Biochemist: The target is HPr from Clostridia, the phosphocarrier protein of bacterial sugar uptake. Its site is a largely helical face bordered by loops, and the binder is a helical minibinder of 92 residues.

Target sequence: MKNLEIELTNETGLHARPASLFIREASKYTSDIVVVKDGTEYNGKSIMGILSMGATKGDKLNIKIDGSDEEEAYEGLKNLFENEIK

Starting binder: MSREEFLEELREQLREFVEYAEDLGRPRYLRRLADRVEKIIEEMPGGELEEIYEKSEDEATPEERFDAMYEVLVEEGYYEAFVEALEEAERE

The two are predicted to dock like this:
């Protein structure tokens, strides 16, 4: 299991296009992906999970990644937050 | 089932999605999103509608069925249409 810790720095957080980008990236991997915000767990492969989370700028997320491709998923999601969700 | 029958089943899934979301206190833009998604599926060929139905019918909740619908929309090339629908729903 890998844990990716992210603080959202973009103005829109994880809604609309950022949310769809996140789901598209997460869905590439067979690993289970769970996003934790304020102690609540959300399914990282569910568009409804991510939209209902309502994550905004300044929120801290812990993304739990567990599976056979967890190394790739960790790096892919880290890159997404560093380079595409801005 | 015919194209029209698949379409009506998916419309019912969207109505159930909205009712479920409202019962849970989800954001109001989700009703507008569902309305816009309905317009997208109205234009889809029957084979794509059947694919959504088959993928979604076994899911336990209306939100899980909506997730399945989203997955097929992305797979069949409706990603940008969905994102625009979402952006407009949130804006209103």
């Amino acid at each position: 299991m890998k844990n990716l810790e992210i603080e959202l720095t973009n103005e829109t957080g994880l809604h609309a296009r950022p949310a769809s980008l996140f789901i598209r990236e997460a869905s590439k991997y067979t690993s289970d992906i769970v996003v934790v915000k304020d102690g609540t767990e959300y399914n990282g492969k569910s568009i409804m999970g991510i939209l209902s989370m309502g994550a905004t700028k300044g929120d801290k997320l812990n993304i739990k990644i567990d599976g056979s491709d967890e190394e790739e998923a960790y790096e892919g999601l880290k890159n997404l937050f560093e380079n595409e969700i801005k | 089932m015919s194209r029209e029958e698949f379409l009506e089943e998916l419309r019912e899934q969207l109505r159930e999605f909205v009712e479920y979301a409202e019962d849970l206190g989800r954001p109001r833009y989700l009703r507008r999103l569902a309305d816009r998604v309905e317009k997208i599926i109205e234009e889809m060929p029957g084979g794509e509608l059947e694919e959504i139905y088959e993928k979604s019918e076994d899911e336990a909740t209306p939100e899980e069925r909506f997730d399945a619908m989203y997955e097929v929309l992305v797979e069949e090339g409706y990603y940008e249409a969905f994102v625009e629908a979402l952006e407009e729903a949130e804006r209103e």

How do they meet?

Structural biologist: Binder helices 4 and 5 supply most contacts, covering target Ile47 and Met48 and the stretch from His15 to Arg24. Every structure and effect here comes from prediction, with no binding measurements behind it. Each mutant is compared with the baseline, the best design so far.

Biochemist: What does A21V/E63G/Y70F/Y79F do?

Structural biologist: Predicted affinity rises, making this the baseline. In helix 1, Val21 reaches target Met48, which Ala21 did not, while in helix 4, Gly63 largely gives up the glutamate's contact there. Phe70 keeps target Ile23 and Ile47 and adds Ser20; Phe79, in helix 5, keeps target Ser20 and Arg24 and adds Leu21. More nonpolar packing may outweigh the loss of binder Glu87's salt bridge to target Arg17, but no single mutation can be credited.

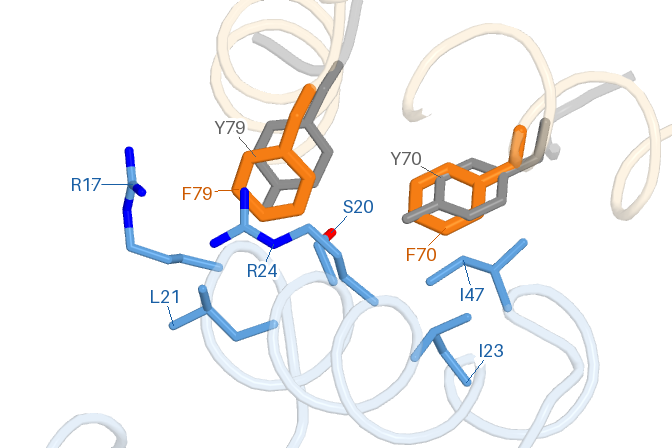
Y79F and Y70F near target Ser20, Leu21, Ile23, Arg24 and Ile47, with old side chains gray, new ones orange and target residues blue. Throughout, dashed lines are the polar contacts of just the one model drawn; the text follows the consensus of the predictions, so the two can differ.

Biochemist: And Y20F/G46E/G63A/F70Y?

Structural biologist: Computed binding goes down. Binder positions 20 and 46 make no steady contact before or after, and Ala63 rests against target Met48. Tyr70 trades packing on target Ser20 for a hydrogen bond to its backbone, while binder Arg26 leaves target Ser52. The cause could lie with any of the four.

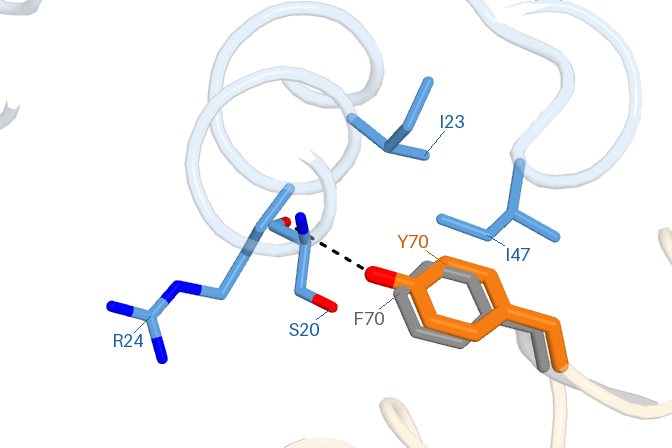
F70Y beside target Ser20, Ile23 and Ile47.

Biochemist: What about E90S, late in helix 5?

Structural biologist: Predicted affinity holds about level, so Glu90 stays. The glutamate touches target Ala16 and hydrogen-bonds to its backbone, whereas serine bonds to target His15. One polar contact seems to substitute for another.

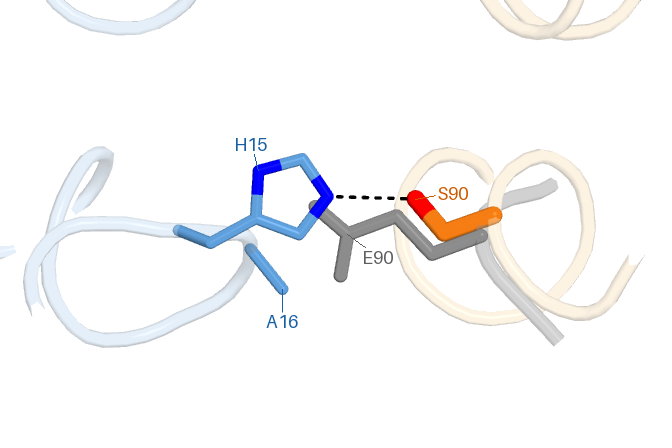
E90S with target His15 and Ala16.

Biochemist: How does R26Q/D67G/E87Q/E90Q fare?

Structural biologist: Computed binding goes down sharply. Gln26, in a binder loop, keeps target Met48 but loses Ser52, and Gln87 and Gln90 both touch target Ala16. In helix 4, Asp67 hydrogen-bonds to target Ser46 and the backbone of Ile47 and Met48, which glycine cannot reproduce. That loss is my suspect, though it isn't isolated here.

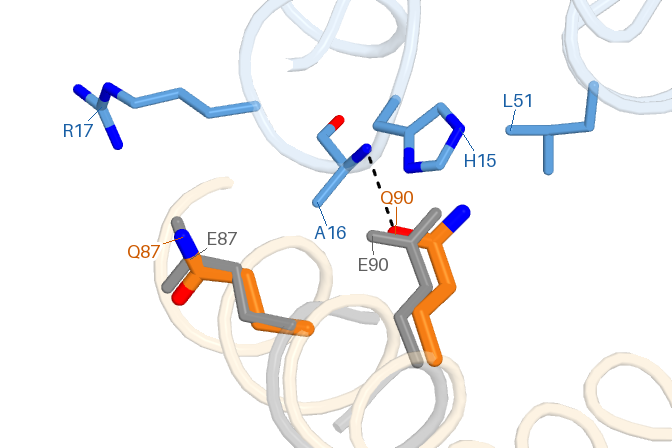
E90Q and E87Q near target His15, Ala16 and Arg17.

Biochemist: Take F66Y/F79L/E80L/E90L next.

Structural biologist: Predicted affinity falls steeply, and the binder cannot be placed reliably. In the baseline, Phe66 lies against target Ile47, Phe79 covers target Ser20, Leu21 and Arg24, Glu80 pairs with target Arg17, and Glu90 bonds to target Ala16. Losing a ring and two carboxylates together may be too much.

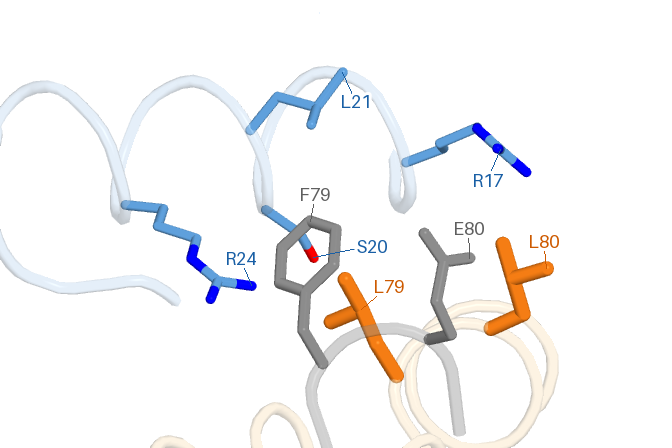
F79L and E80L near target Arg17, Ser20, Leu21 and Arg24.

Biochemist: What happens with F70L alone?

Structural biologist: There is a large fall in predicted affinity. From helix 4, phenylalanine spans target Ser20, Ile23 and Ile47, but leucine reaches only Ile47. Binder Arg26 also loses target Ser52. Being hydrophobic is apparently not enough, and the ring's breadth probably matters.

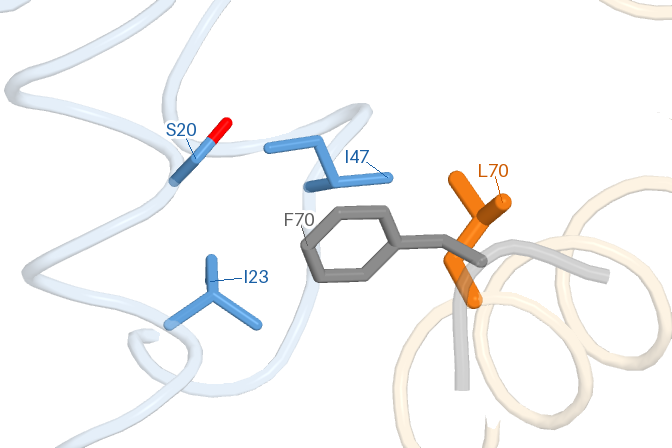
F70L against target Ser20, Ile23 and Ile47.

Biochemist: And L86A, in helix 5?

Structural biologist: Computed binding goes up, and Ala86 joins the baseline. Leucine touches target Ala16 and Leu51, while alanine keeps only Ala16. The contacts alone don't explain the gain; perhaps a smaller side chain lets the helix settle more comfortably.

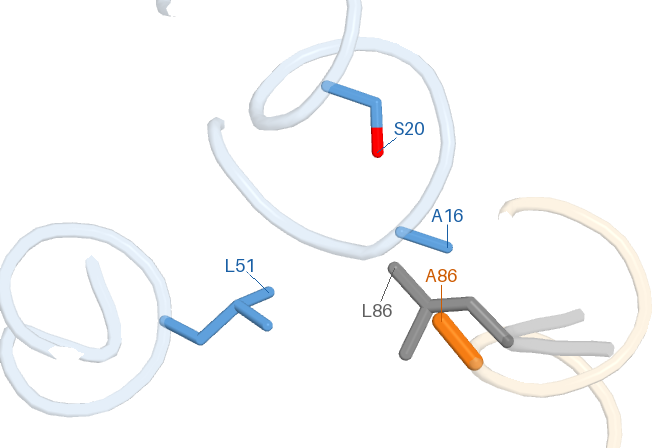
L86A near target Ala16 and Leu51.

Biochemist: What does V83E do in that helix?

Structural biologist: Predicted affinity falls. Valine sits against target Arg17, and glutamate keeps that contact and adds a salt bridge. However, binder Glu80 loses its own bridge to that arginine, and binder Glu90 loses a hydrogen bond it now makes to target His15. The new charge seems to compete with an existing partner.

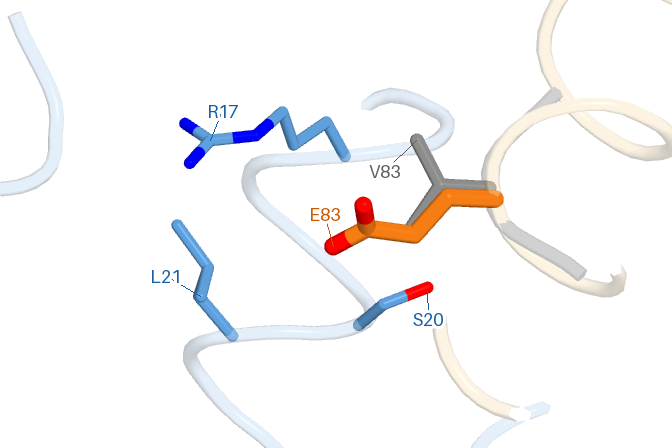
V83E beside target Arg17, Ser20 and Leu21.

Biochemist: How about G25P, in the loop after helix 1?

Structural biologist: Predicted affinity rises, so Pro25 is carried forward. Glycine has no steady contact, but with proline the backbone hydrogen-bonds to target Ser52, and neighboring binder Arg26 reaches target Gly54. Proline restricts backbone motion and may hold the loop in a suitable shape.

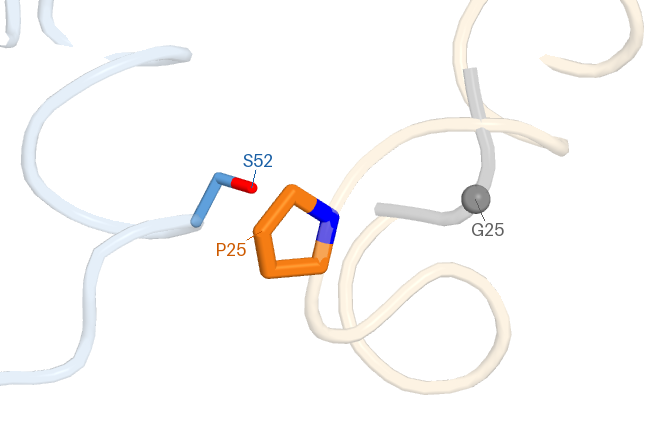
G25P near target Ser52, with the old binder laid onto the new pose.

Biochemist: And Y29F, in helix 2?

Structural biologist: Computed binding is essentially unchanged, and Tyr29 remains. Either ring lies against target Leu51, so the hydroxyl looks dispensable. Binder Glu90 loses its bond to target His15 without evident cost.

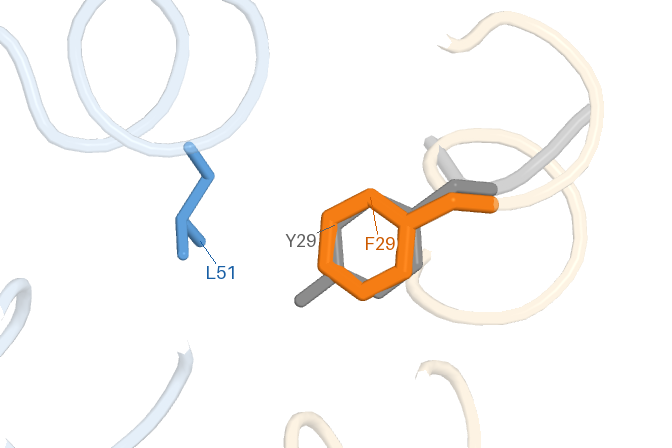
Y29F next to target Leu51.

Biochemist: What about K55R, in helix 3?

Structural biologist: Predicted affinity hardly moves, so lysine stays. Neither side chain steadily contacts the target, and the positive charge is conserved.

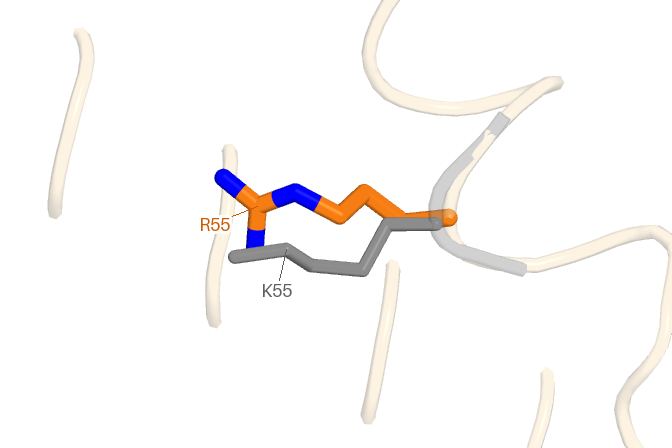
K55R, with no target residue close enough to draw.

Biochemist: And E38M, in helix 2?

Structural biologist: Computed binding stays about the same, and the baseline stands. A charge is removed, but neither residue engages the target.

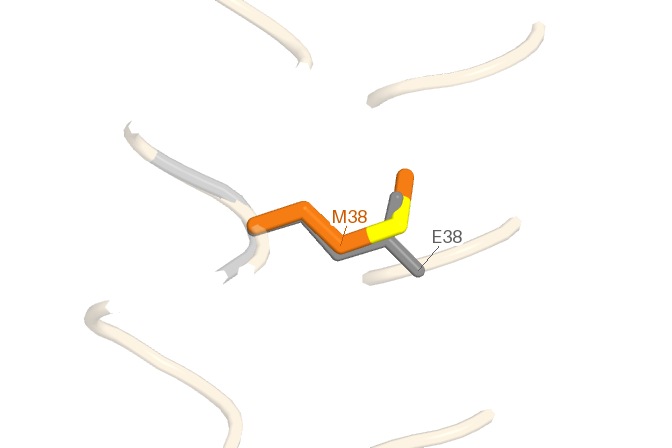
E38M, with no target residue nearby.

Biochemist: What comes of P25K/L30H/F70K/E87V?

Structural biologist: Computed binding goes far down, with no trustworthy arrangement of the pair. In the baseline, Pro25 and helix 2's Leu30 meet target Ser52, and Glu87 touches target Ala16. Lys70 would bring a charge to the two target isoleucines that phenylalanine covers, a plausible but unseparated cause.

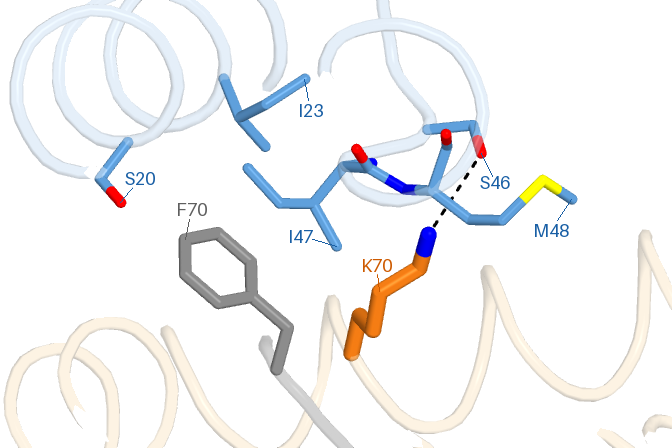
F70K near target Ser20, Ile23 and Ile47.

Biochemist: And P25L/F66I/D67E/F70N?

Structural biologist: Predicted affinity falls heavily, and the docking is uncertain. The loop loses its proline, and both binder rings on target Ile47 disappear. Glu67 keeps the charge but may be too long for aspartate's hydrogen bonds around target Ser46. These effects can't be told apart.

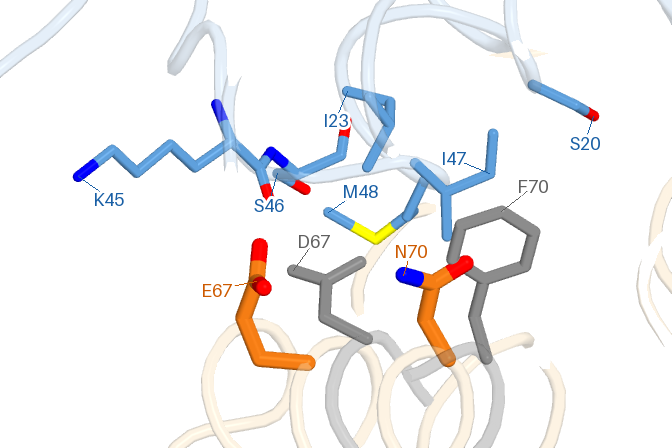
D67E and F70N near target Ile23, Ser46 and Ile47, with the mutant laid onto the baseline's pose.

Biochemist: How does P25N/F70S/E80W/E90T turn out?

Structural biologist: Computed binding goes down a long way, leaving no dependable complex to inspect. Ser70 is probably too small to replace the ring, and Trp80 cannot form a salt bridge with target Arg17. The binder's bonds from Pro25 to target Ser52 and from Glu90 to target His15 are also at risk.

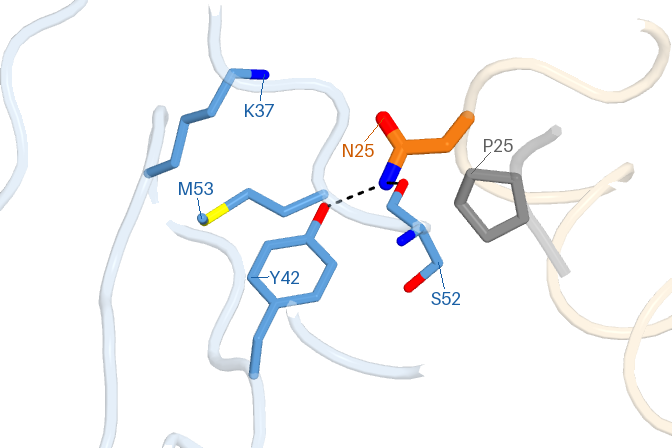
P25N near target Ser52 and Met53.

Biochemist: What about D67L by itself?

Structural biologist: Predicted affinity falls drastically, and no convincing binding mode emerges. Leucine is similar in shape to aspartate, but its side chain cannot hydrogen-bond to target Ser46 or the backbone of Ile47 and Met48. Backbone amides at the start of a helix often need an acceptor, which the carboxylate probably supplies.

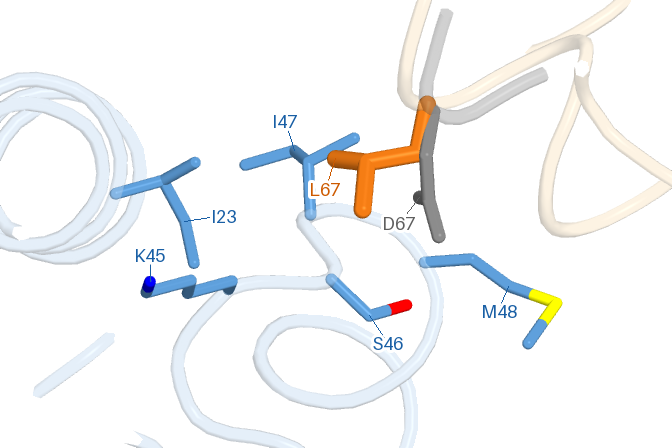
D67L by target Ser46, Ile47 and Met48, with the mutant laid onto the baseline's pose.

Biochemist: And Y29R/F70H/E87L/E90R?

Structural biologist: Computed binding goes down greatly, and the binder's position is unresolved. Arg29 replaces a ring on target Leu51, and His70 is smaller and more polar than phenylalanine. Leu87 and Arg90 remove negative charge near target His15 and Ala16. Any of these could contribute.

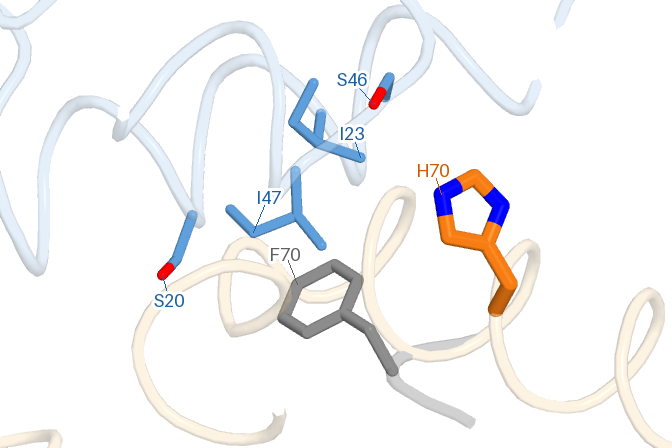
F70H near target Ser20, Ile23 and Ile47, with the mutant laid onto the baseline's pose.

Biochemist: What does L30Y/F70Q/E80D/E90Y give?

Structural biologist: A large fall in predicted affinity. Tyr30 gains packing on target Met48 and Leu51 and hydrogen bonds to the backbone of Leu51 and Ser52. But Gln70 retains only target Ile47, the shorter Asp80 misses target Arg17, and Tyr90 touches target His15 without bonding. Binder Tyr20 and Leu24 leave target Met48, and Pro25 loses its bond. The gains apparently cannot cover the losses.

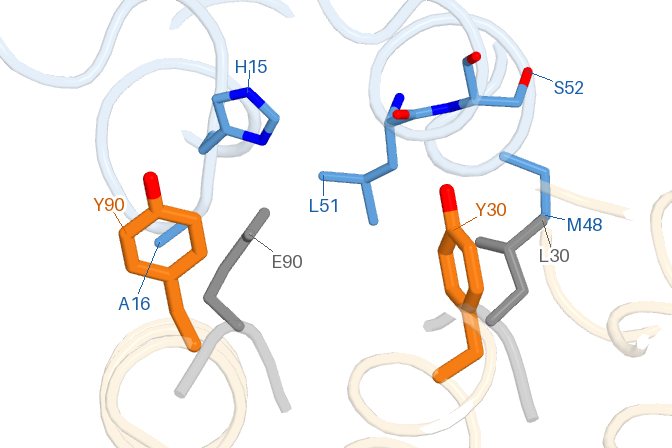
L30Y and E90Y near target His15, Met48, Leu51 and Ser52.

Biochemist: And G63S, in helix 4?

Structural biologist: Computed binding goes down substantially. Glycine only grazes target Met48, and serine brushes both that and target Ser46. Elsewhere, binder Tyr20 loses Met48 and Pro25 loses its bond to target Ser52. A side chain here may nudge the binder out of position, though such light contacts hardly explain so large an effect.

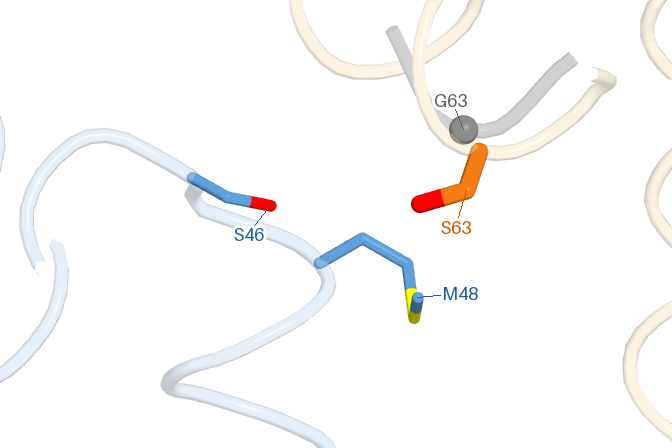
G63S beside target Ser46 and Met48.

Biochemist: Which design is best overall?

Structural biologist: The one carrying A21V/G25P/E63G/Y70F/Y79F/L86A. Its predicted affinity is far above the starting binder's, and its interface is modelled with confidence.

Final binder: MSREEFLEELREQLREFVEYVEDLPRPRYLRRLADRVEKIIEEMPGGELEEIYEKSEDEATPGERFDAMFEVLVEEGYFEAFVEAAEEAERE

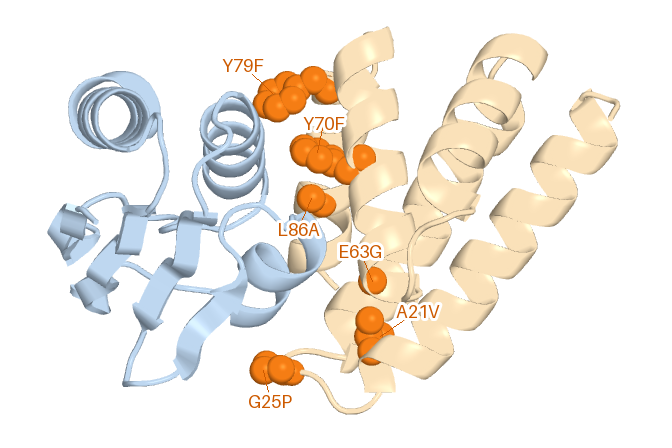
The final complex, with the target pale blue, the binder pale orange and side chains that differ from the start as orange spheres.

Biochemist: So what does this target want from a binder?

Structural biologist: The predictions most clearly favor two features in binder helix 4: Asp67, hydrogen-bonding to target Ser46 and the backbone beyond it, and Phe70, spanning target Ser20, Ile23 and Ile47. They also favor glycine at binder position 63, alanine at 86 and proline in the loop at 25.

Around these, the modelled interface uses binder Phe17, Tyr20 and Leu24 on target Met48, Phe66 and Phe82 on target Ile47, and Phe79 on target Leu21 and Arg24, though none was tested alone. Binder Glu80 pairs with target Arg17, with nonpolar Val83 alongside. Position 29 accepts tyrosine or phenylalanine, and 90 accepts glutamate or serine.

The predictions argue against removing the carboxylate at 67, shrinking the ring at 70, putting serine at 63, or crowding target Arg17 with another acid at 83.